# Changes to an antibody Fv against a bacterial DUF488 family protein

The target, a DUF488 family protein from bacteria: MRIKRAYDPASPSDGYRILIDRLWPRGITKENLQADNWLKEVAPSTGLRKEFHSEKIDWQSFRKKYEAELQGPSAAAFEELKKLVKQHATVTLLFASKSEEQNHALILQKLLKG

The starting Fv, with its heavy chain (HC) and light chain (LC) each numbered sequentially: VH: QVQLQESGPGLVKPSETLSLTCTVSGFFDDIDYWHWVRQAPGKGLEWLGVISVDGDTDYNTPFTSRLTISVDTSKNQFSLKLSSVTAADTAVYYCAREKQGGYGHWGQGTLVTVSS VL: EIVLTQSPDFQSVTPKEKVTITCRASQSVENLLHWYQQKPDQSPKLLIKHVSTRNSGIPSRFSGSGSGTDFTLTINSLEAEDAATYYCQQLGFGPDTFGQGTKLEIK

The two are predicted to dock like this:
Amino acid sequence: MRIKRAYDPASPSDGYRILIDRLWPRGITKENLQADNWLKEVAPSTGLRKEFHSEKIDWQSFRKKYEAELQGPSAAAFEELKKLVKQHATVTLLFASKSEEQNHALILQKLLKG
Amino acid sequence: QVQLQESGPGLVKPSETLSLTCTVSGFFDDIDYWHWVRQAPGKGLEWLGVISVDGDTDYNTPFTSRLTISVDTSKNQFSLKLSSVTAADTAVYYCAREKQGGYGHWGQGTLVTVSS
Amino acid sequence: EIVLTQSPDFQSVTPKEKVTITCRASQSVENLLHWYQQKPDQSPKLLIKHVSTRNSGIPSRFSGSGSGTDFTLTINSLEAEDAATYYCQQLGFGPDTFGQGTKLEIK
């Protein structure tokens, strides 16, 4: 399973493409994004995102809280993601964030590998 | 077909709060973004901020301490509050819809004058 | 913040002429660059989105080109109704920003 920025060009090698952000990436058209699915409920909650971006919590705390959301309010969306990953030979998770080290796609990728 | 209409008082006293509402006819699509832009007399366009239907906001840097944008999807409305106004806030205020890039729909604009 | 600088600020033009307006970004905005027309006492109107795509209803005499930091709006055969102020805009790279505007008047 792969991750890719929504703004990077789509490739046939991406397989099944899933947008995992709560908000649509600014400025990109549906034609250019080419998402096969938008699982917005698997994204971190708006409140959790705001806590991290306002620096009220660090990345480790964000990760733990996000993992807790995936076991609670976002559990149904996380189960749907697991199904899609099983149904397709290749899945690519799409995200808008510029950070390649501190984004929720990496958390999902790690959880789905393990 | 989406149409936008600004409403609110045209005259606001210095130090008070400027308050405007944009009423949207048509769908509030969850991929769309809703903007406030202003234009002082004889000047260019100045972006103020944006809100999504989920209530997520971003504000232009000079306005972060004074500006609040909110949305009420049940009324098809989003609103602007700008606190502590001065004469420098006198402008035509526009609301606008962003759909996958570019602001394709604009309100007609409303002049707000800040004066004693 | 990304600064968009337009050139020229003002141009007096003759009908039927080709007009070129440039927009330079302080850093790359990729293809997330849009153009607007604003006539006196009217709201801005989206002309061109994503550098080169004409918005619905925009006459074919308007075209856009460029990439990265250097962009151009072209009016290939100016009509009198094209007298207006034109703005470029970027979004998706921090606060949305507009160029300072280019005013076209008819000779």

Every structure here, and every gain, loss or tie in affinity, is computed rather than measured.

## HC D30N, I31L and Q100E

HC Asp30 rests on target Trp38 and forms a salt bridge with Lys40. HC Ile31 touches target Trp24 and Trp38, while HC Gln100 meets target Thr29 and hydrogen-bonds to the Lys30 backbone.

Predicted affinity is essentially unchanged, so the starting design stays. HC Asn30 gains hydrogen bonds to the target backbone at Arg22 and Trp24, HC Leu31 trades target Trp38 for Lys30, and HC Glu100 keeps the glutamine's contacts. Lost salt bridges to target Lys40 may offset the gains.

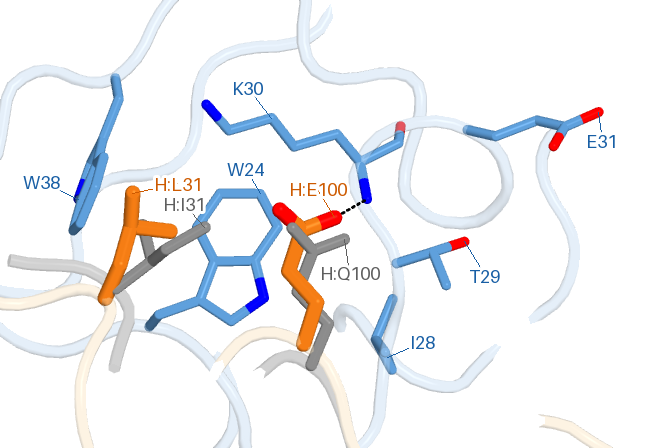
HC Q100E and I31L near target Trp24, Thr29, Lys30 and Trp38, with old side chains gray, new ones orange and target residues blue. Only one of the repeated predictions is pictured each time, with dashes for its possible hydrogen bonds; the discussion ignores those that don't recur across predictions.

## HC I31Y, Y33E and G101N

HC Ile31 sits against target Trp24 and Trp38, and HC Gly101 grazes target Gly27. HC Tyr33 hydrogen-bonds to the backbone of target Trp24 and lies against Arg26.

The calculation strongly disfavors this candidate. It yields no reliable complex, so the damage cannot be assigned, though losing the tyrosine's contacts is a plausible cause.

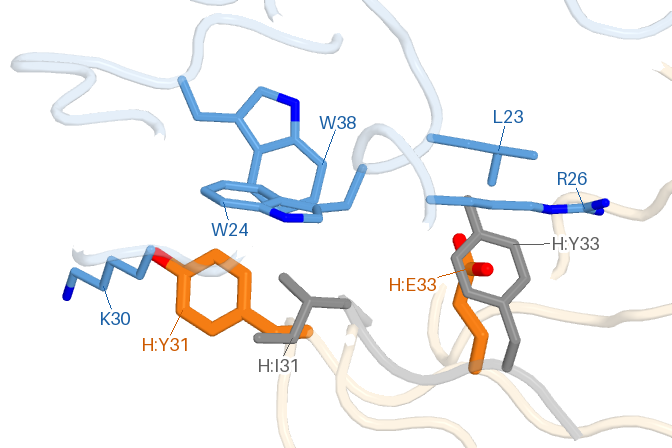
HC Y33E and I31Y beside target Trp24, Arg26 and Trp38.

## LC E30R

LC Glu30, in CDR-L1, has no lasting contact with the target.

With arginine there, predicted affinity increases, and this becomes the best design so far. LC Arg30 leans on target Tyr7 and hydrogen-bonds to its backbone. The likely advantage is a long side chain that can donate hydrogen bonds, which glutamate cannot.

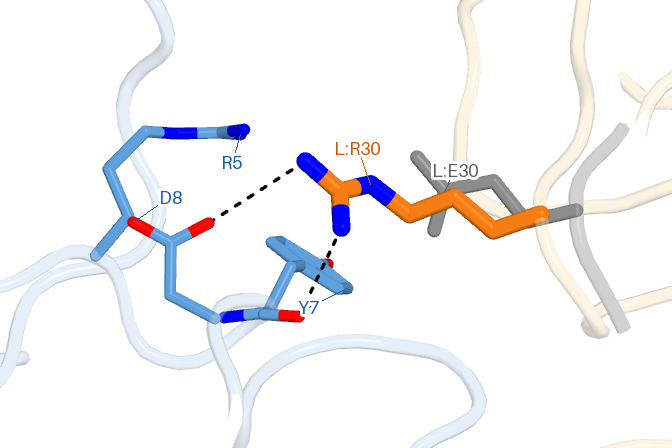
LC E30R with target Arg5, Tyr7 and Asp8.

## HC D30N, I31M and D56E

HC Asp30 pairs with target Lys40, and HC Ile31 touches target Trp24 and Trp38. In CDR-H2, HC Asp56 contacts target Leu23 and pairs with Arg49.

The combination is predicted to strengthen binding and is carried forward. HC Asn30 again bonds to the target backbone at Arg22 and Trp24, and HC Glu56 keeps the Arg49 salt bridge. HC Met31 reaches target Lys30 while holding both Trp24 and Trp38, which leucine does not manage. Its flexible, nonpolar side chain may complement the asparagine, but no change is isolated here.

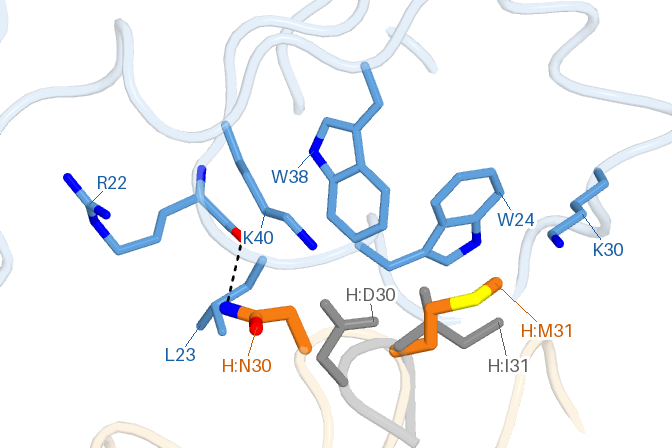
HC D30N and I31M among target Arg22, Trp24, Lys30, Trp38 and Lys40.

## LC S52T

LC Ser52 lies in CDR-L2 and makes no consistent target contact.

The predicted effect is neutral, and serine stays. Threonine finds no partner either, so its extra methyl group probably has nothing to act on.

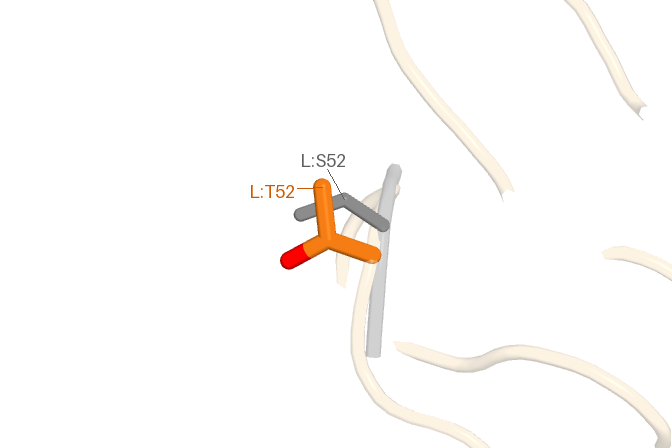
LC S52T, with no target residue near enough to draw.

## HC M31G and Q100E, LC T53E

HC Met31 spans target Trp24, Lys30 and Trp38. HC Gln100 touches target Trp24 and Thr29 and bonds to the Lys30 backbone, while LC Thr53 has no regular partner.

Predicted affinity decreases sharply. HC Gly31 only brushes the tryptophans, and neighboring HC Asn30 loses its hydrogen bonds to the target backbone. HC Glu100 gives up target Trp24, and LC Glu53 gains nothing. The side chain at HC 31 may therefore both pack and help position its neighbor.

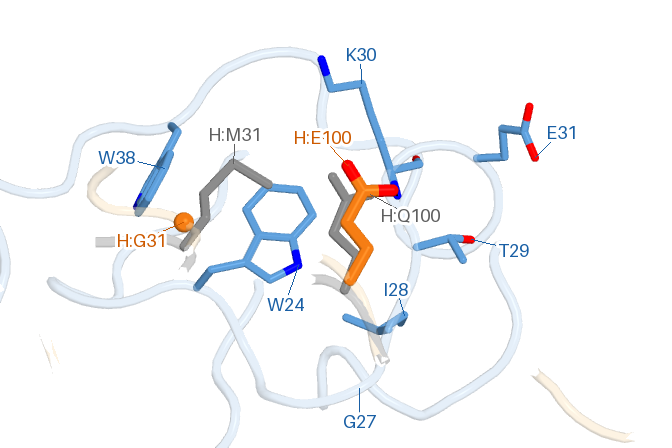
HC Q100E and M31G near target Trp24, Thr29, Lys30 and Trp38.

## LC D96S

LC Asp96, in CDR-L3, forms a salt bridge with target Arg26.

This change alone is expected to reduce affinity greatly. Serine makes no stable contact, and HC Glu98 also loses its salt bridge to Arg26. HC Asp58 picks up the arginine, apparently without compensating, which suggests that the placement of the negative charge matters.

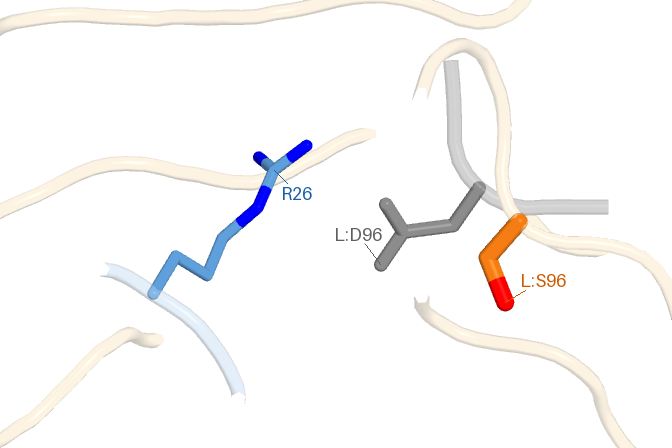
LC D96S beside target Arg26.

## HC Y33L

HC Tyr33, in CDR-H1, lies along target Arg26 and bonds to the Trp24 backbone.

The predicted effect is strongly negative. No trustworthy placement of the Fv emerges, so the reason rests on chemistry: leucine has neither a hydroxyl for hydrogen bonding nor a flat ring to lay against arginine.

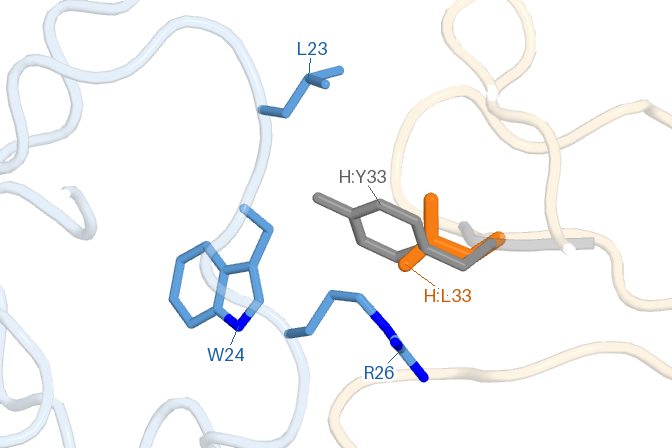
HC Y33L, laid onto the earlier design's pose, with target Leu23, Trp24 and Arg26.

## HC M31I and S52M, LC L91N

HC Met31 contacts target Trp24, Lys30 and Trp38, HC Ser52 touches target Leu23, and LC Leu91 rests against target Arg26.

This candidate is predicted to weaken binding substantially, and its docking is too uncertain to interpret. The starting design accommodates HC Ile31, so suspicion falls more on the added bulk at HC 52 or the polar group at LC 91.

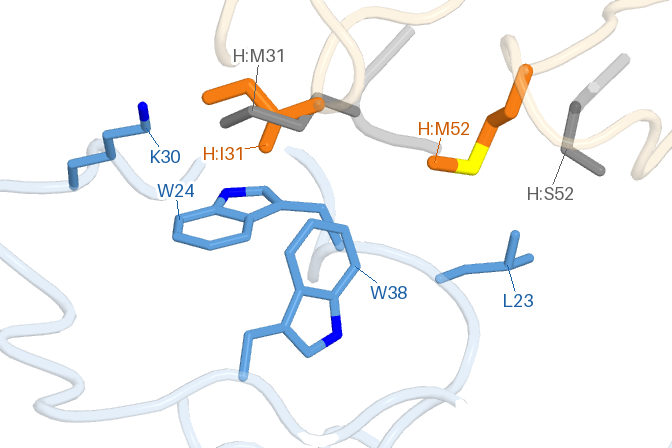
HC M31I and S52M with target Leu23, Trp24, Lys30 and Trp38.

## HC N30D, M31E, Q100E and G104L

HC Asn30 bonds to the target backbone at Arg22 and Trp24, next to HC Met31 on the tryptophans and Lys30. HC Gln100 bonds to the backbone of target Lys30, and HC Gly104 has no persistent contact.

A large decrease in predicted affinity follows. HC Asp30 and Glu31 form salt bridges with target Lys40 and Lys30, respectively, but the backbone hydrogen bonds from HC 30 and 100 disappear. HC Leu104 adds no contact. Charge pairs with flexible lysines seem a poor exchange for those bonds.

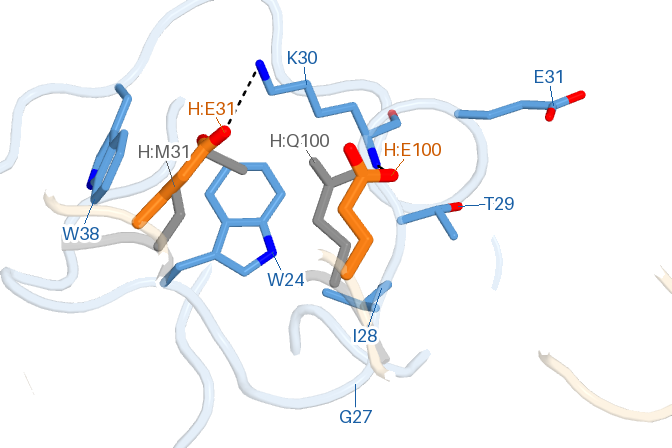
HC Q100E and M31E alongside target Trp24, Thr29, Lys30 and Trp38.

## HC N30S, LC R30N, L91E and D96W

HC Asn30 holds the target backbone at Arg22 and Trp24, and LC Arg30 holds it at Tyr7. LC Leu91 touches target Arg26, with which LC Asp96 forms a salt bridge.

The set is heavily disfavored by the calculation, and no dependable binding geometry remains. Removing LC Asp96 is costly in the serine candidate and probably contributes here, though the other changes may too.

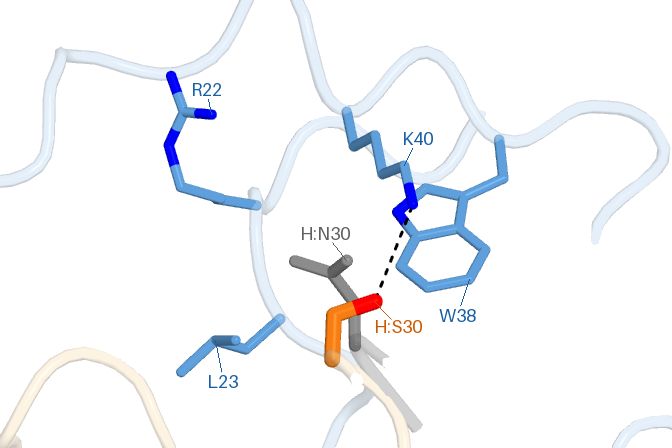
HC N30S near target Arg22, Leu23, Trp38 and Lys40.

## HC G102T, LC L32F, L91V and F93L

LC Leu32 only grazes target Gly27, while LC Leu91 sits against target Arg26. Neither HC Gly102 nor LC Phe93 engages the target steadily.

Together these changes are expected to enhance affinity, and all are kept in the best design so far. LC Phe32 settles against target Tyr7 and Gly27, LC Val91 makes only light contact with Arg26 and Gly27, and LC His50 now touches target Thr29. HC Thr102 and LC Leu93 remain unengaged. The broad aromatic ring at LC 32 is an attractive explanation, but it is not tested alone.

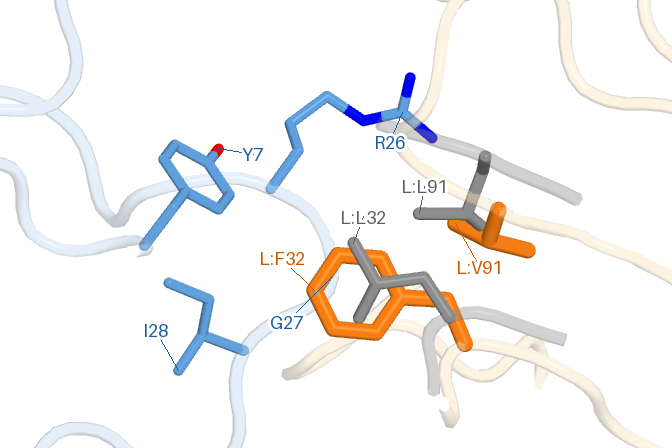
LC L32F and L91V with target Tyr7, Arg26 and Gly27.

## HC M31D and V53W, LC F32T

HC Met31 covers target Trp24, Lys30 and Trp38, HC Val53 skims target Leu23, and LC Phe32 meets target Tyr7 and Gly27.

Predicted affinity decreases steeply. HC Asp31 retains only target Trp38, LC Thr32 retains only Gly27, and HC Trp53 finds no stable contact. HC Asn30 loses its backbone hydrogen bonds, as it does beside glycine, again suggesting that it depends on good packing next door.

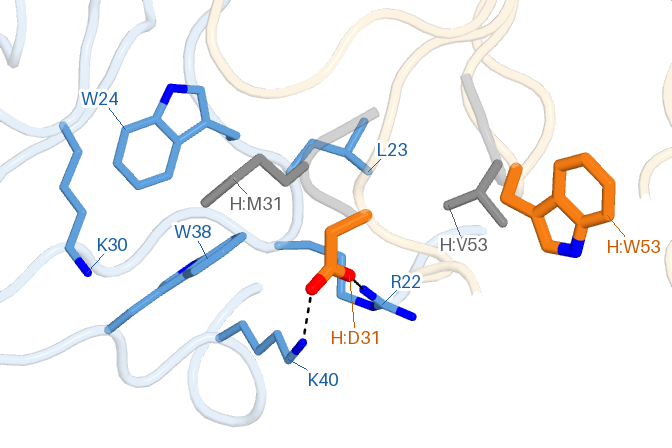
HC M31D and V53W near target Leu23, Trp24, Lys30 and Trp38.

## HC N30D and S52M, LC R30I

HC Asn30 bonds to the target backbone at Arg22 and Trp24, and LC Arg30 does so at Tyr7. HC Ser52 touches target Leu23.

These changes are predicted to weaken binding greatly. HC Asp30 exchanges its backbone bonds for a salt bridge to target Lys40, and LC Ile30 loses touch with the target. HC Met52 still contacts Leu23, making the missing hydrogen bonds the likelier cause.

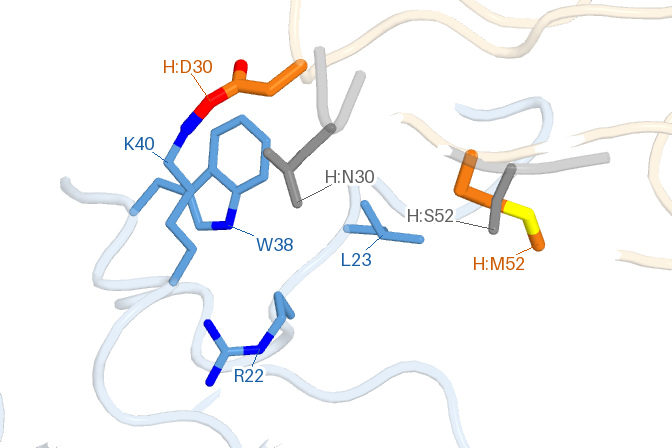
HC N30D and S52M beside target Arg22, Leu23, Trp38 and Lys40.

## LC R30F, F32L and V91W

LC Arg30 bonds to the backbone of target Tyr7, LC Phe32 lies against Tyr7 and Gly27, and LC Val91 brushes target Arg26 and Gly27.

The predicted effect is large and negative. The modelled complex is too uncertain to explain it, but phenylalanine cannot replace arginine as a hydrogen-bond donor, and tryptophan may crowd target Arg26.

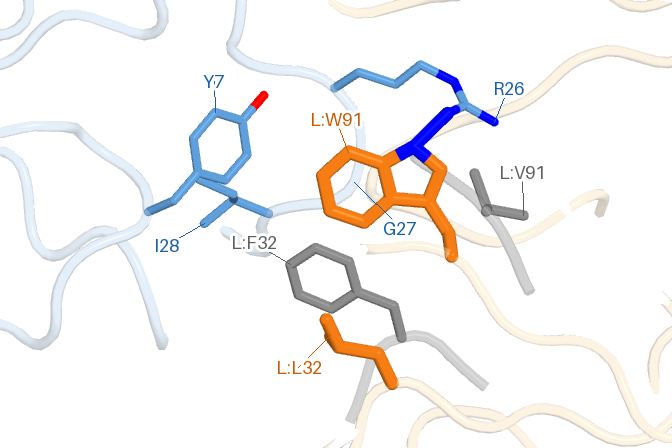
LC V91W and F32L with target Tyr7, Arg26 and Gly27.

## The resulting design

The best design overall carries LC E30R, then HC D30N, I31M and D56E, then HC G102T with LC L32F, L91V and F93L. Its predicted affinity is far above that of the start, and its interface is modelled with confidence.

Its sequence: VH: QVQLQESGPGLVKPSETLSLTCTVSGFFDNMDYWHWVRQAPGKGLEWLGVISVDGETDYNTPFTSRLTISVDTSKNQFSLKLSSVTAADTAVYYCAREKQGTYGHWGQGTLVTVSS VL: EIVLTQSPDFQSVTPKEKVTITCRASQSVRNFLHWYQQKPDQSPKLLIKHVSTRNSGIPSRFSGSGSGTDFTLTINSLEAEDAATYYCQQVGLGPDTFGQGTKLEIK

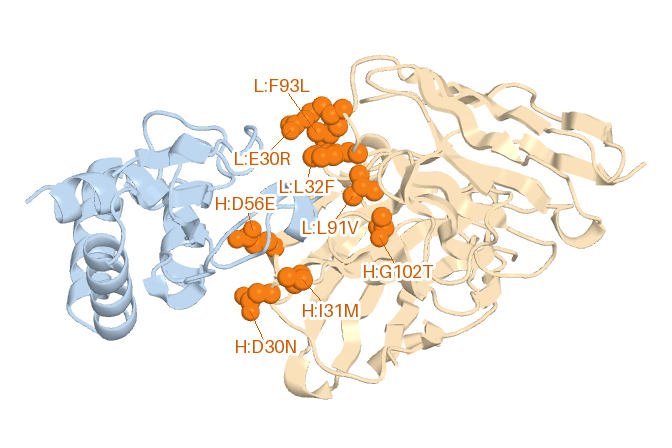
The whole final complex, with the target pale blue, the binder pale orange and side chains that differ from the start as orange spheres.

## What the predictions favor against this target

The clearest preferences surround target Arg26. The predictions favor tyrosine at HC 33 and a carboxylate at LC 96, accompanied by HC Glu98. Single changes at HC 33 and LC 96 each bring a large predicted loss.

They also favor hydrogen bonds to the target's backbone: HC Asn30 to Arg22 and Trp24, HC Gln100 to Lys30, LC Arg30 to Tyr7, and LC His50 to Gly27. Of these, only LC Arg30 is tested alone. Grouped changes point to a long nonpolar side chain at HC 31 against target Trp24 and Trp38, and to an aromatic ring at LC 32 against target Tyr7. Acidic HC Asp54 and Glu56 pair with target Arg49 in the final model.

The calculations argue against trading backbone hydrogen bonds for lysine salt bridges. With less certainty, because the changes come in groups, they also disfavor glycine or an acid at HC 31, methionine at HC 52, and a polar or very bulky residue at LC 91.